# Mutating a nanobody against tRNA pseudouridine synthase A

The target was tRNA pseudouridine synthase A from Shouchella clausii: MSRMACKLSYDGTAFAGYQVQPGKRTVQSEVERALQEIHKGARVPVVASGRTDAGVHACGQVLHFDTELTIAPERWVSALNTHLPDDIVVTNAAMVEPDFHARYGAQAKEYRYYIQCGPFENVFRRHFAVHIKQALDVPAMQTAAKHLLGTHDFSAFCAANTTVTDKVRTITHVAVQPSEEGLLISIRGTGFLYNMVRIIVGTLLEIGTGKRVASEMKVILAGKSRNLAGKTAPAHGLCLYEVDYGQPLFVNETPGQVSMN

The starting binder was a nanobody of 122 residues: QVQLVESGGGVVQPGRSLRLSCAASGFTLPIDRMGWYRQAPGKQRELVASIYVSTGDTNYADSVKGRFTISRDNSKNTMYLQMNSLKPEDTAVYYCATKVWDVRRWINYKHWGQGTQVTVSS

Here is the predicted structure of the unmutated complex.
Amino acid sequence: MSRMACKLSYDGTAFAGYQVQPGKRTVQSEVERALQEIHKGARVPVVASGRTDAGVHACGQVLHFDTELTIAPERWVSALNTHLPDDIVVTNAAMVEPDFHARYGAQAKEYRYYIQCGPFENVFRRHFAVHIKQALDVPAMQTAAKHLLGTHDFSAFCAANTTVTDKVRTITHVAVQPSEEGLLISIRGTGFLYNMVRIIVGTLLEIGTGKRVASEMKVILAGKSRNLAGKTAPAHGLCLYEVDYGQPLFVNETPGQVSMN
Amino acid sequence: QVQLVESGGGVVQPGRSLRLSCAASGFTLPIDRMGWYRQAPGKQRELVASIYVSTGDTNYADSVKGRFTISRDNSKNTMYLQMNSLKPEDTAVYYCATKVWDVRRWINYKHWGQGTQVTVSS
């Protein structure tokens, strides 16, 4: 029995989220079905670094599973992709230590939120970027976002229906940057509460459209109540960009071997 | 063609300093983040320091905080690692790495340099 880690990209549009739900199409159920086919009907459960909500995408989700098959990592990539639907792709695989854990070993996660600006939506991006018609005050959003850096009680940015009691989390990077299509919001932290990134983005958008001043972000954070923050931003703008384990999982490329033609 | 070229490695006595450089070229997509990793004999490669291109935000491994400083020359896509108060435990091959975001494919990926040896011994 060996433990494999895989990096996945998925278009979340047609999924009811990552986590298996009875009667629903989920990312986990599709990956587990592919693994079951490869294992000739045997069940192979997967463990992901974290769940993504319905409609949320991933660029760098990580999962692990245990297998008795002795297959090279690059062959795992092609085997899984042969059995997966068009909206899930495995981009990397590696054999990891038996004590590696995709969820509990994660030291940081980075999310990205995509916004398209201007009078007309780009319909080819409608599933991956939220269209904002109003002008956005990017400097105000940047000023507001800086208040989120560090370790805080993020109770204001947690969905009310959570059972989690410890709401102290750490944000280590936040950026609000212009992009070709409009705006990119990046948030990196050690852990995130339910809907946390989407509530933060929703609050930043209210600041960007002038409904709130930038200094209100600090007040909302200190107020520790969900009703102080903005509305939850739509799921389809959000992508799980990266999960970090403190060491590279996928270093099966030769060091210094950059594509040479 | 993407290239990452490290320089500045060598052999030094404990307590001394070294400055590593990494020149990045051939990128057709924006570099998102740059970093230094190291790999000591018999150990896994580990993050030493990283810097976000857009904000300048930095991150350091606990073992190097206060001793090492990562910086970047915005005009040249060149990254530096200033390594002060070197210890024998810092002996490793040091690798430059970049992370690139390909928005069209919705994939992030990393490029690696070939590495430069740093040896700290008396």

The site lay across several target strands and neighboring loops. The binder's CDR1 faced a charged patch of target E110, R112 and E242, while CDR2 lay against target H173. CDR3 covered target C59, Y114 and Y241, and the framework met the target loop around P248. Numbering is sequential along each chain and follows no antibody scheme.

All structures and binding changes were computed, not measured in the laboratory. Each design was built on the best one so far, called the baseline.

## Y52F+N108Q

Y52 in CDR2 hydrogen-bonded to target E110 and R188, while N108 in CDR3 bonded to target K7 and the backbone of Y241. Y52F+N108Q left the nanobody a weaker predicted binder, and the baseline stood. The complex could not be modelled reliably. Removing the hydroxyl or lengthening the amide side chain may have disrupted hydrogen bonds, but the effects could not be separated.

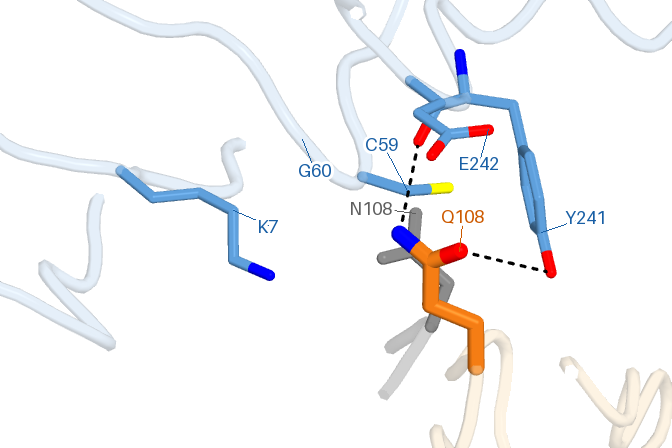
N108Q is shown with the old side chain in gray, the new one in orange, and target K7, Y241 and E242 in blue. These views use one predicted model apiece and draw its polar contacts as dashes; the text follows the consensus of the predictions, so the two can differ.

## T55S

T55 in CDR2 rested against target H173 and A175. The model suggested that T55S hindered recognition of the target, so it was dropped. No dependable pose emerged. Serine lacks threonine's methyl group, which may have supplied packing or steadied the loop.

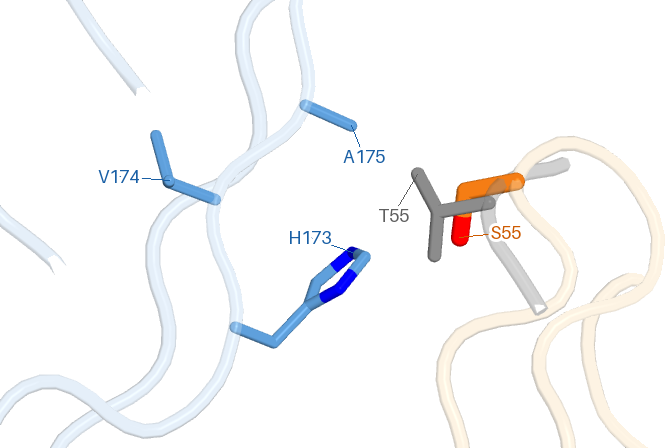
T55S is shown beside target H173, V174 and A175.

## W101F

W101 in CDR3 lay against target C59, Y114 and Y241. With W101F, predicted affinity improved, and this design became the baseline. Phenylalanine kept the contacts with C59 and Y241, while binder W106 and N108 gained hydrogen bonds to the target backbone at A58 and C59, respectively. The smaller ring may have let CDR3 settle closer, outweighing contacts lost by binder L47, Y52 and T55.

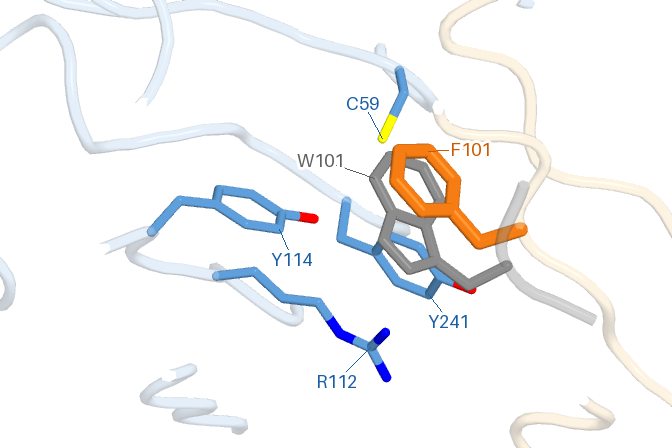
W101F is shown among target C59, R112, Y114 and Y241.

## Y52V

Binder Y52 hydrogen-bonded to target E110 and leaned against E110 and H173. Much weaker binding was computed for Y52V, which was rejected. The binder's placement became uncertain. A short, branched valine probably could replace neither the ring's surface nor the hydroxyl's reach.

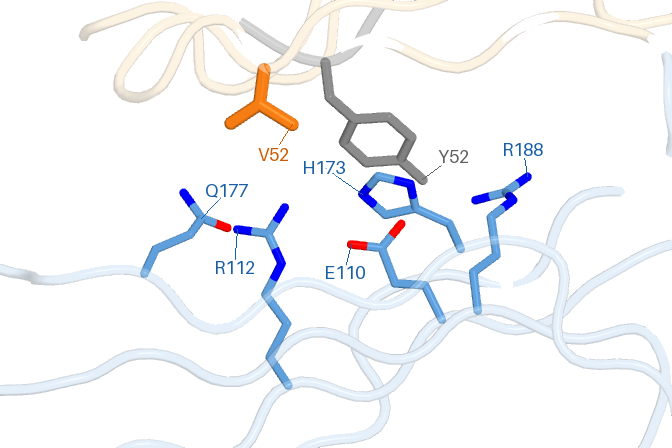
Y52V is shown near target E110, H173 and R188.

## L29G

L29 in CDR1 made no consistent contact with the target. Applied to the baseline, L29G was predicted to disfavor binding and was set aside. Glycine made no consistent contact either, but binder W106 lost its hold on target H57 and A58, and binder K99 approached the like-charged target K7. The effect was probably indirect, since glycine can loosen a loop that supports its neighbors.

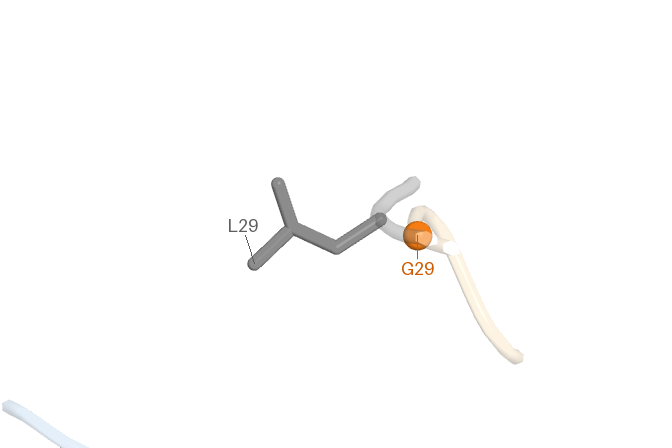
L29G is shown with no target residue near enough to draw.

## Y52Q+W106L

Binder Y52 met target E110 and H173. W106 in CDR3 nestled among target H57, C59, Y114, F128 and C239, with hydrogen bonds to S9 and A58. Y52Q+W106L left the nanobody a far weaker binder in the prediction, and the baseline stood. No reliable pose was found. Each mutation removed a broad aromatic surface, and either could have caused the decline.

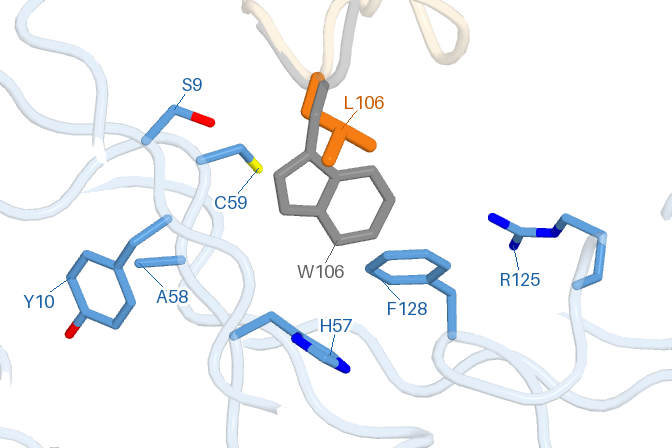
W106L is laid onto the earlier design's pose, near target S9, H57, A58, C59 and F128.

## V103P+K110R

In CDR3, V103 grazed target R125, and K110 hydrogen-bonded through its backbone to target E253. The model suggested that V103P+K110R enhanced recognition, and both mutations entered the baseline. Binder R110 kept the backbone bond and added salt bridges to target E242 and E253, whereas P103 made no lasting contact. Arginine's reach or proline's stiffening of the loop may have helped, but neither was tested alone.

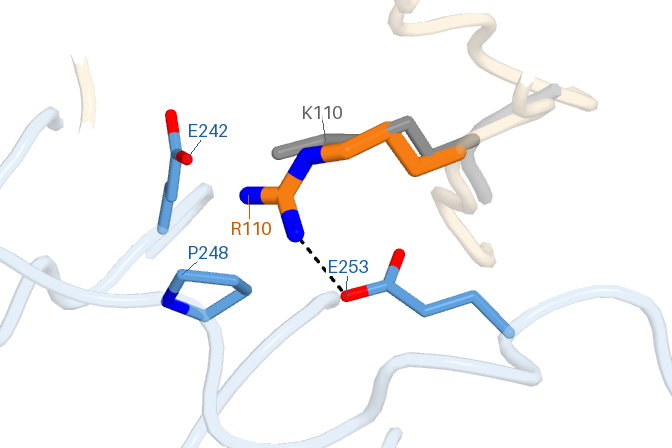
K110R is shown with target E242, P248 and E253.

## R33K+Y52L

R33 in CDR1 formed salt bridges with target E110 and E242, and binder Y52 hydrogen-bonded to target E110 and R188. With R33K+Y52L, predicted affinity fell far below the baseline, and the pair was discarded. The model could not place the binder with confidence. Lysine keeps the charge but bridges carboxylates less readily than arginine, and leucine lacks both ring and hydroxyl, so either may have been responsible.

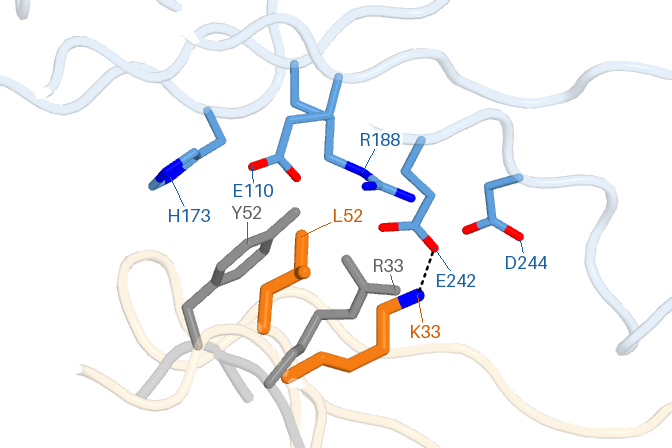
R33K+Y52L is shown with target E110, H173, R188 and E242.

## K99L

K99 in CDR3 formed a salt bridge with target E242 but also sat near the positive target K7. Tighter binding was computed for K99L, which joined the baseline. Leucine lay against target Y241, and binder W112 gained contact with target V251. Relief of repulsion and added nonpolar packing probably repaid the lost salt bridge.

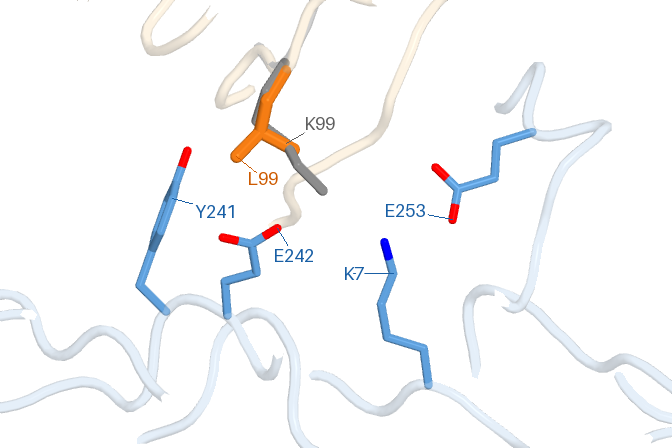
K99L is shown among target K7, Y241, E242 and E253.

## R33E

Binder R33 paired with target E110 and E242, although the positive target R188 was close. Applied to the baseline, R33E was predicted to disfavor binding strongly and was rejected. The salt bridges vanished, and glutamate sat near the negative E242. Charge reversal apparently turned attraction into repulsion.

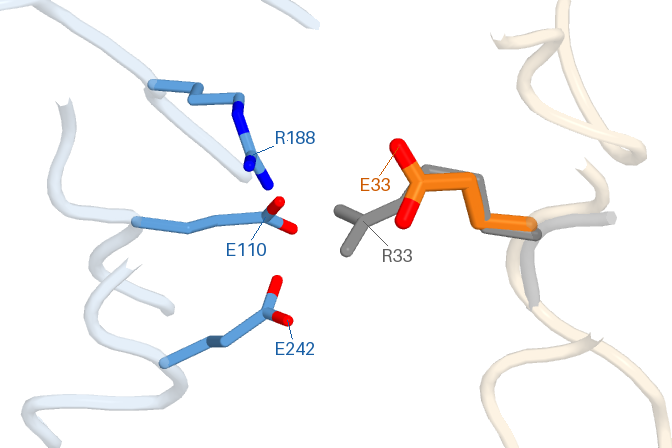
R33E is shown beside target E110, R188 and E242.

## D32L

D32 in CDR1 formed a salt bridge with target R112 and a hydrogen bond with target Y241. D32L left the nanobody a far weaker predicted binder and was not kept. No trustworthy pose resulted. Leucine resembles aspartate in shape but can make neither interaction, so it probably deprived R112 and Y241 of a polar partner.

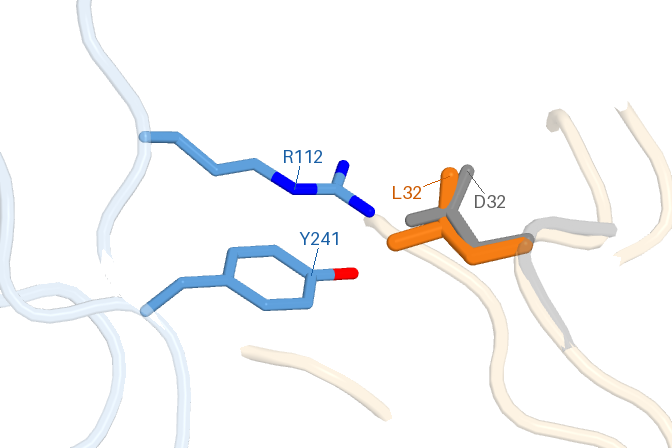
D32L is laid onto the earlier design's pose, beside target R112 and Y241.

## R105Y+I107L

In CDR3, R105 only brushed target S9 and G256, while I107 rested on target T91. The model suggested that R105Y+I107L had little effect on recognition, so the baseline stayed. Leucine kept the T91 contact, and tyrosine found no regular partner. Binder L99, F101 and W106 lost some interactions, so the contacts did not fully explain the even result.

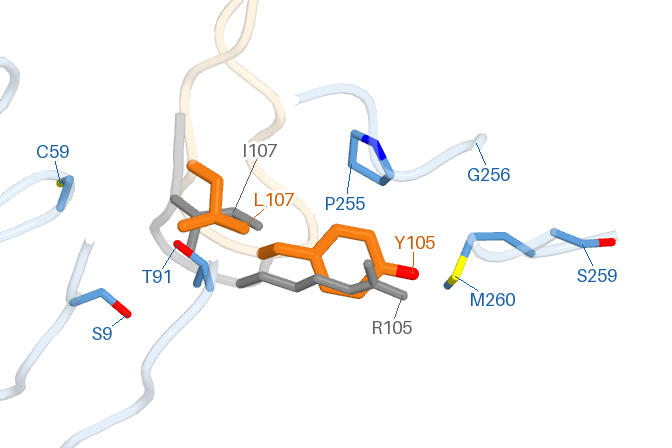
R105Y+I107L is shown near target S9, T91 and G256.

## D32I+R105K

Binder D32 engaged target R112 and Y241, whereas binder R105 skimmed target S9 and G256. With D32I+R105K, predicted affinity diminished sharply, and the pair was dropped. The binding geometry was unresolved. The result for D32L pointed to the lost carboxylate as the likelier cause, although R105K may have contributed.

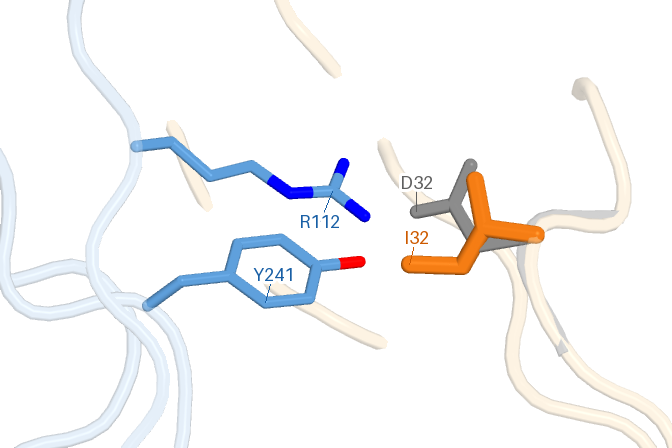
D32I is laid onto the earlier design's pose, next to target R112 and Y241.

## N108D

Binder N108 hydrogen-bonded to target K7 and to the backbone of target Y241, against which it also rested. Much weaker binding was computed for N108D, and the baseline stood. Aspartate still touched Y241 but lost the hydrogen bonds. The pose shifted, and binder D32 and L99 lost their contacts with Y241. The position probably needed the amide as a hydrogen-bond donor, a role that a carboxylate cannot fill.

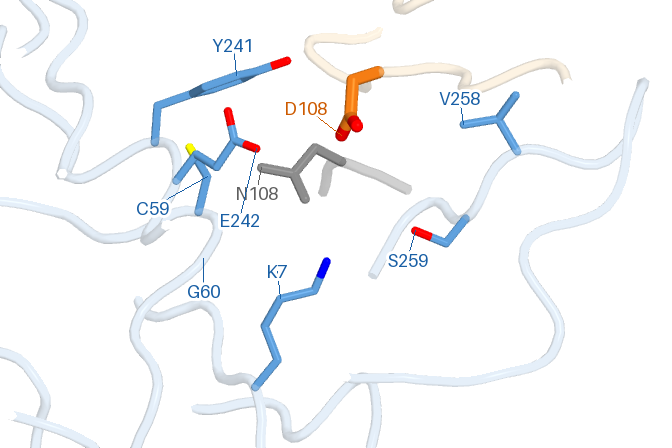
N108D is shown with target K7, C59, Y241 and E242.

## R110L

In this baseline, binder R110 formed a salt bridge with target E242 and a backbone hydrogen bond to target E253. R110L was predicted to favor binding and was carried forward. Leucine kept the backbone bond, and the pose shifted. Framework Y37 left target P248 for D244 and G246, hydrogen-bonding to D244, while binder Q44 and L47 lost their bonds to the target loop. The charge thus appeared dispensable, and the gain may have come from the reseated framework.

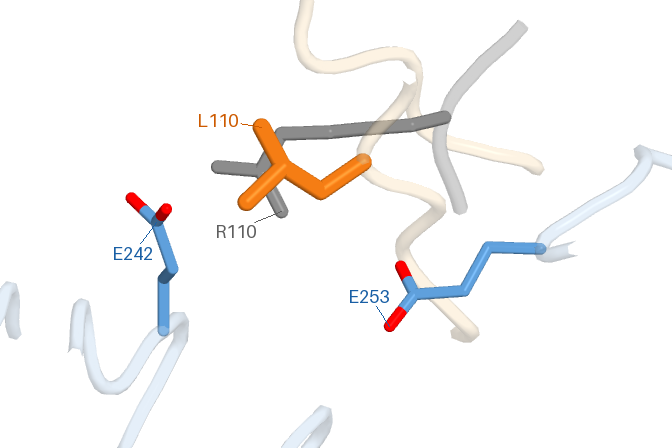
R110L is shown beside target E242 and E253.

## F101Y+I107F

Binder F101 lay against target C59 and Y241, and binder I107 against target T91. F101Y+I107F left the nanobody a far weaker binder in the model, and neither mutation was kept. Tyrosine touched only Y241, and F107 had no stable contact. The pose shifted, returning the framework to its earlier contacts. Added bulk at either position may have unseated CDR3.

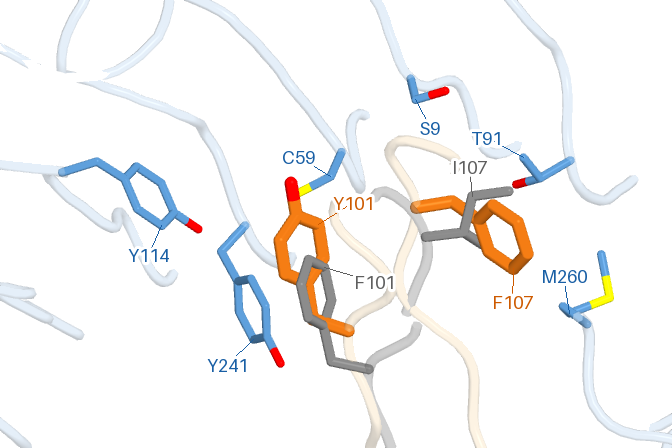
F101Y+I107F is shown among target C59, T91, Y114 and Y241.

## K99L+W101F+V103P+K110L

The best design carried these four CDR3 mutations, with position 110 reaching leucine by way of arginine. It was predicted to bind far better than the start, and its interface was modelled with confidence.

Its sequence was: QVQLVESGGGVVQPGRSLRLSCAASGFTLPIDRMGWYRQAPGKQRELVASIYVSTGDTNYADSVKGRFTISRDNSKNTMYLQMNSLKPEDTAVYYCATLVFDPRRWINYLHWGQGTQVTVSS

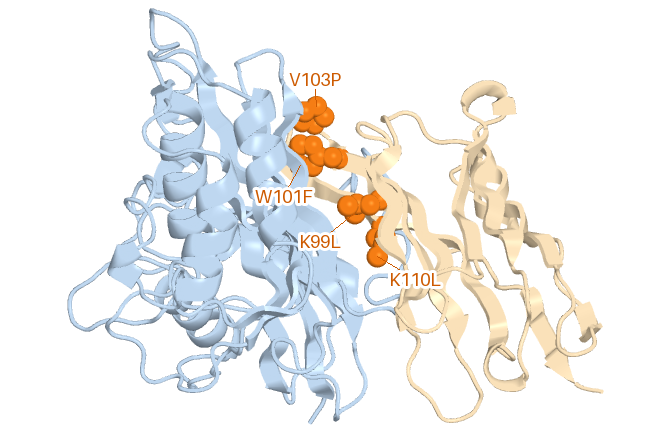
The whole final complex is shown with the target in pale blue, the binder in pale orange, and side chains that differ from the start as orange spheres.

## What the target wanted from a binder

The predictions favored a binder with matched polar groups: aspartate at 32 for target R112 and Y241, arginine at 33 for the acidic patch around target E242, and asparagine at 108 for target K7 and the Y241 backbone. They also favored keeping tyrosine at 52 against target E110 and H173, along with binder L29 and T55. Binder W106 appeared important, although it was changed only in a pair.

Elsewhere in CDR3, the predictions favored nonpolar side chains of moderate size: leucine at 99 and phenylalanine at 101 against target Y241, leucine at 110, and isoleucine or leucine at 107 against target T91. Proline at 103 was compatible, and position 105 seemed tolerant. The changes to avoid were hydrophobic residues at 32, negative charge at 33 or 108, loss of the ring at 52, trimming of 29 or 55, and joint enlargement of 101 and 107.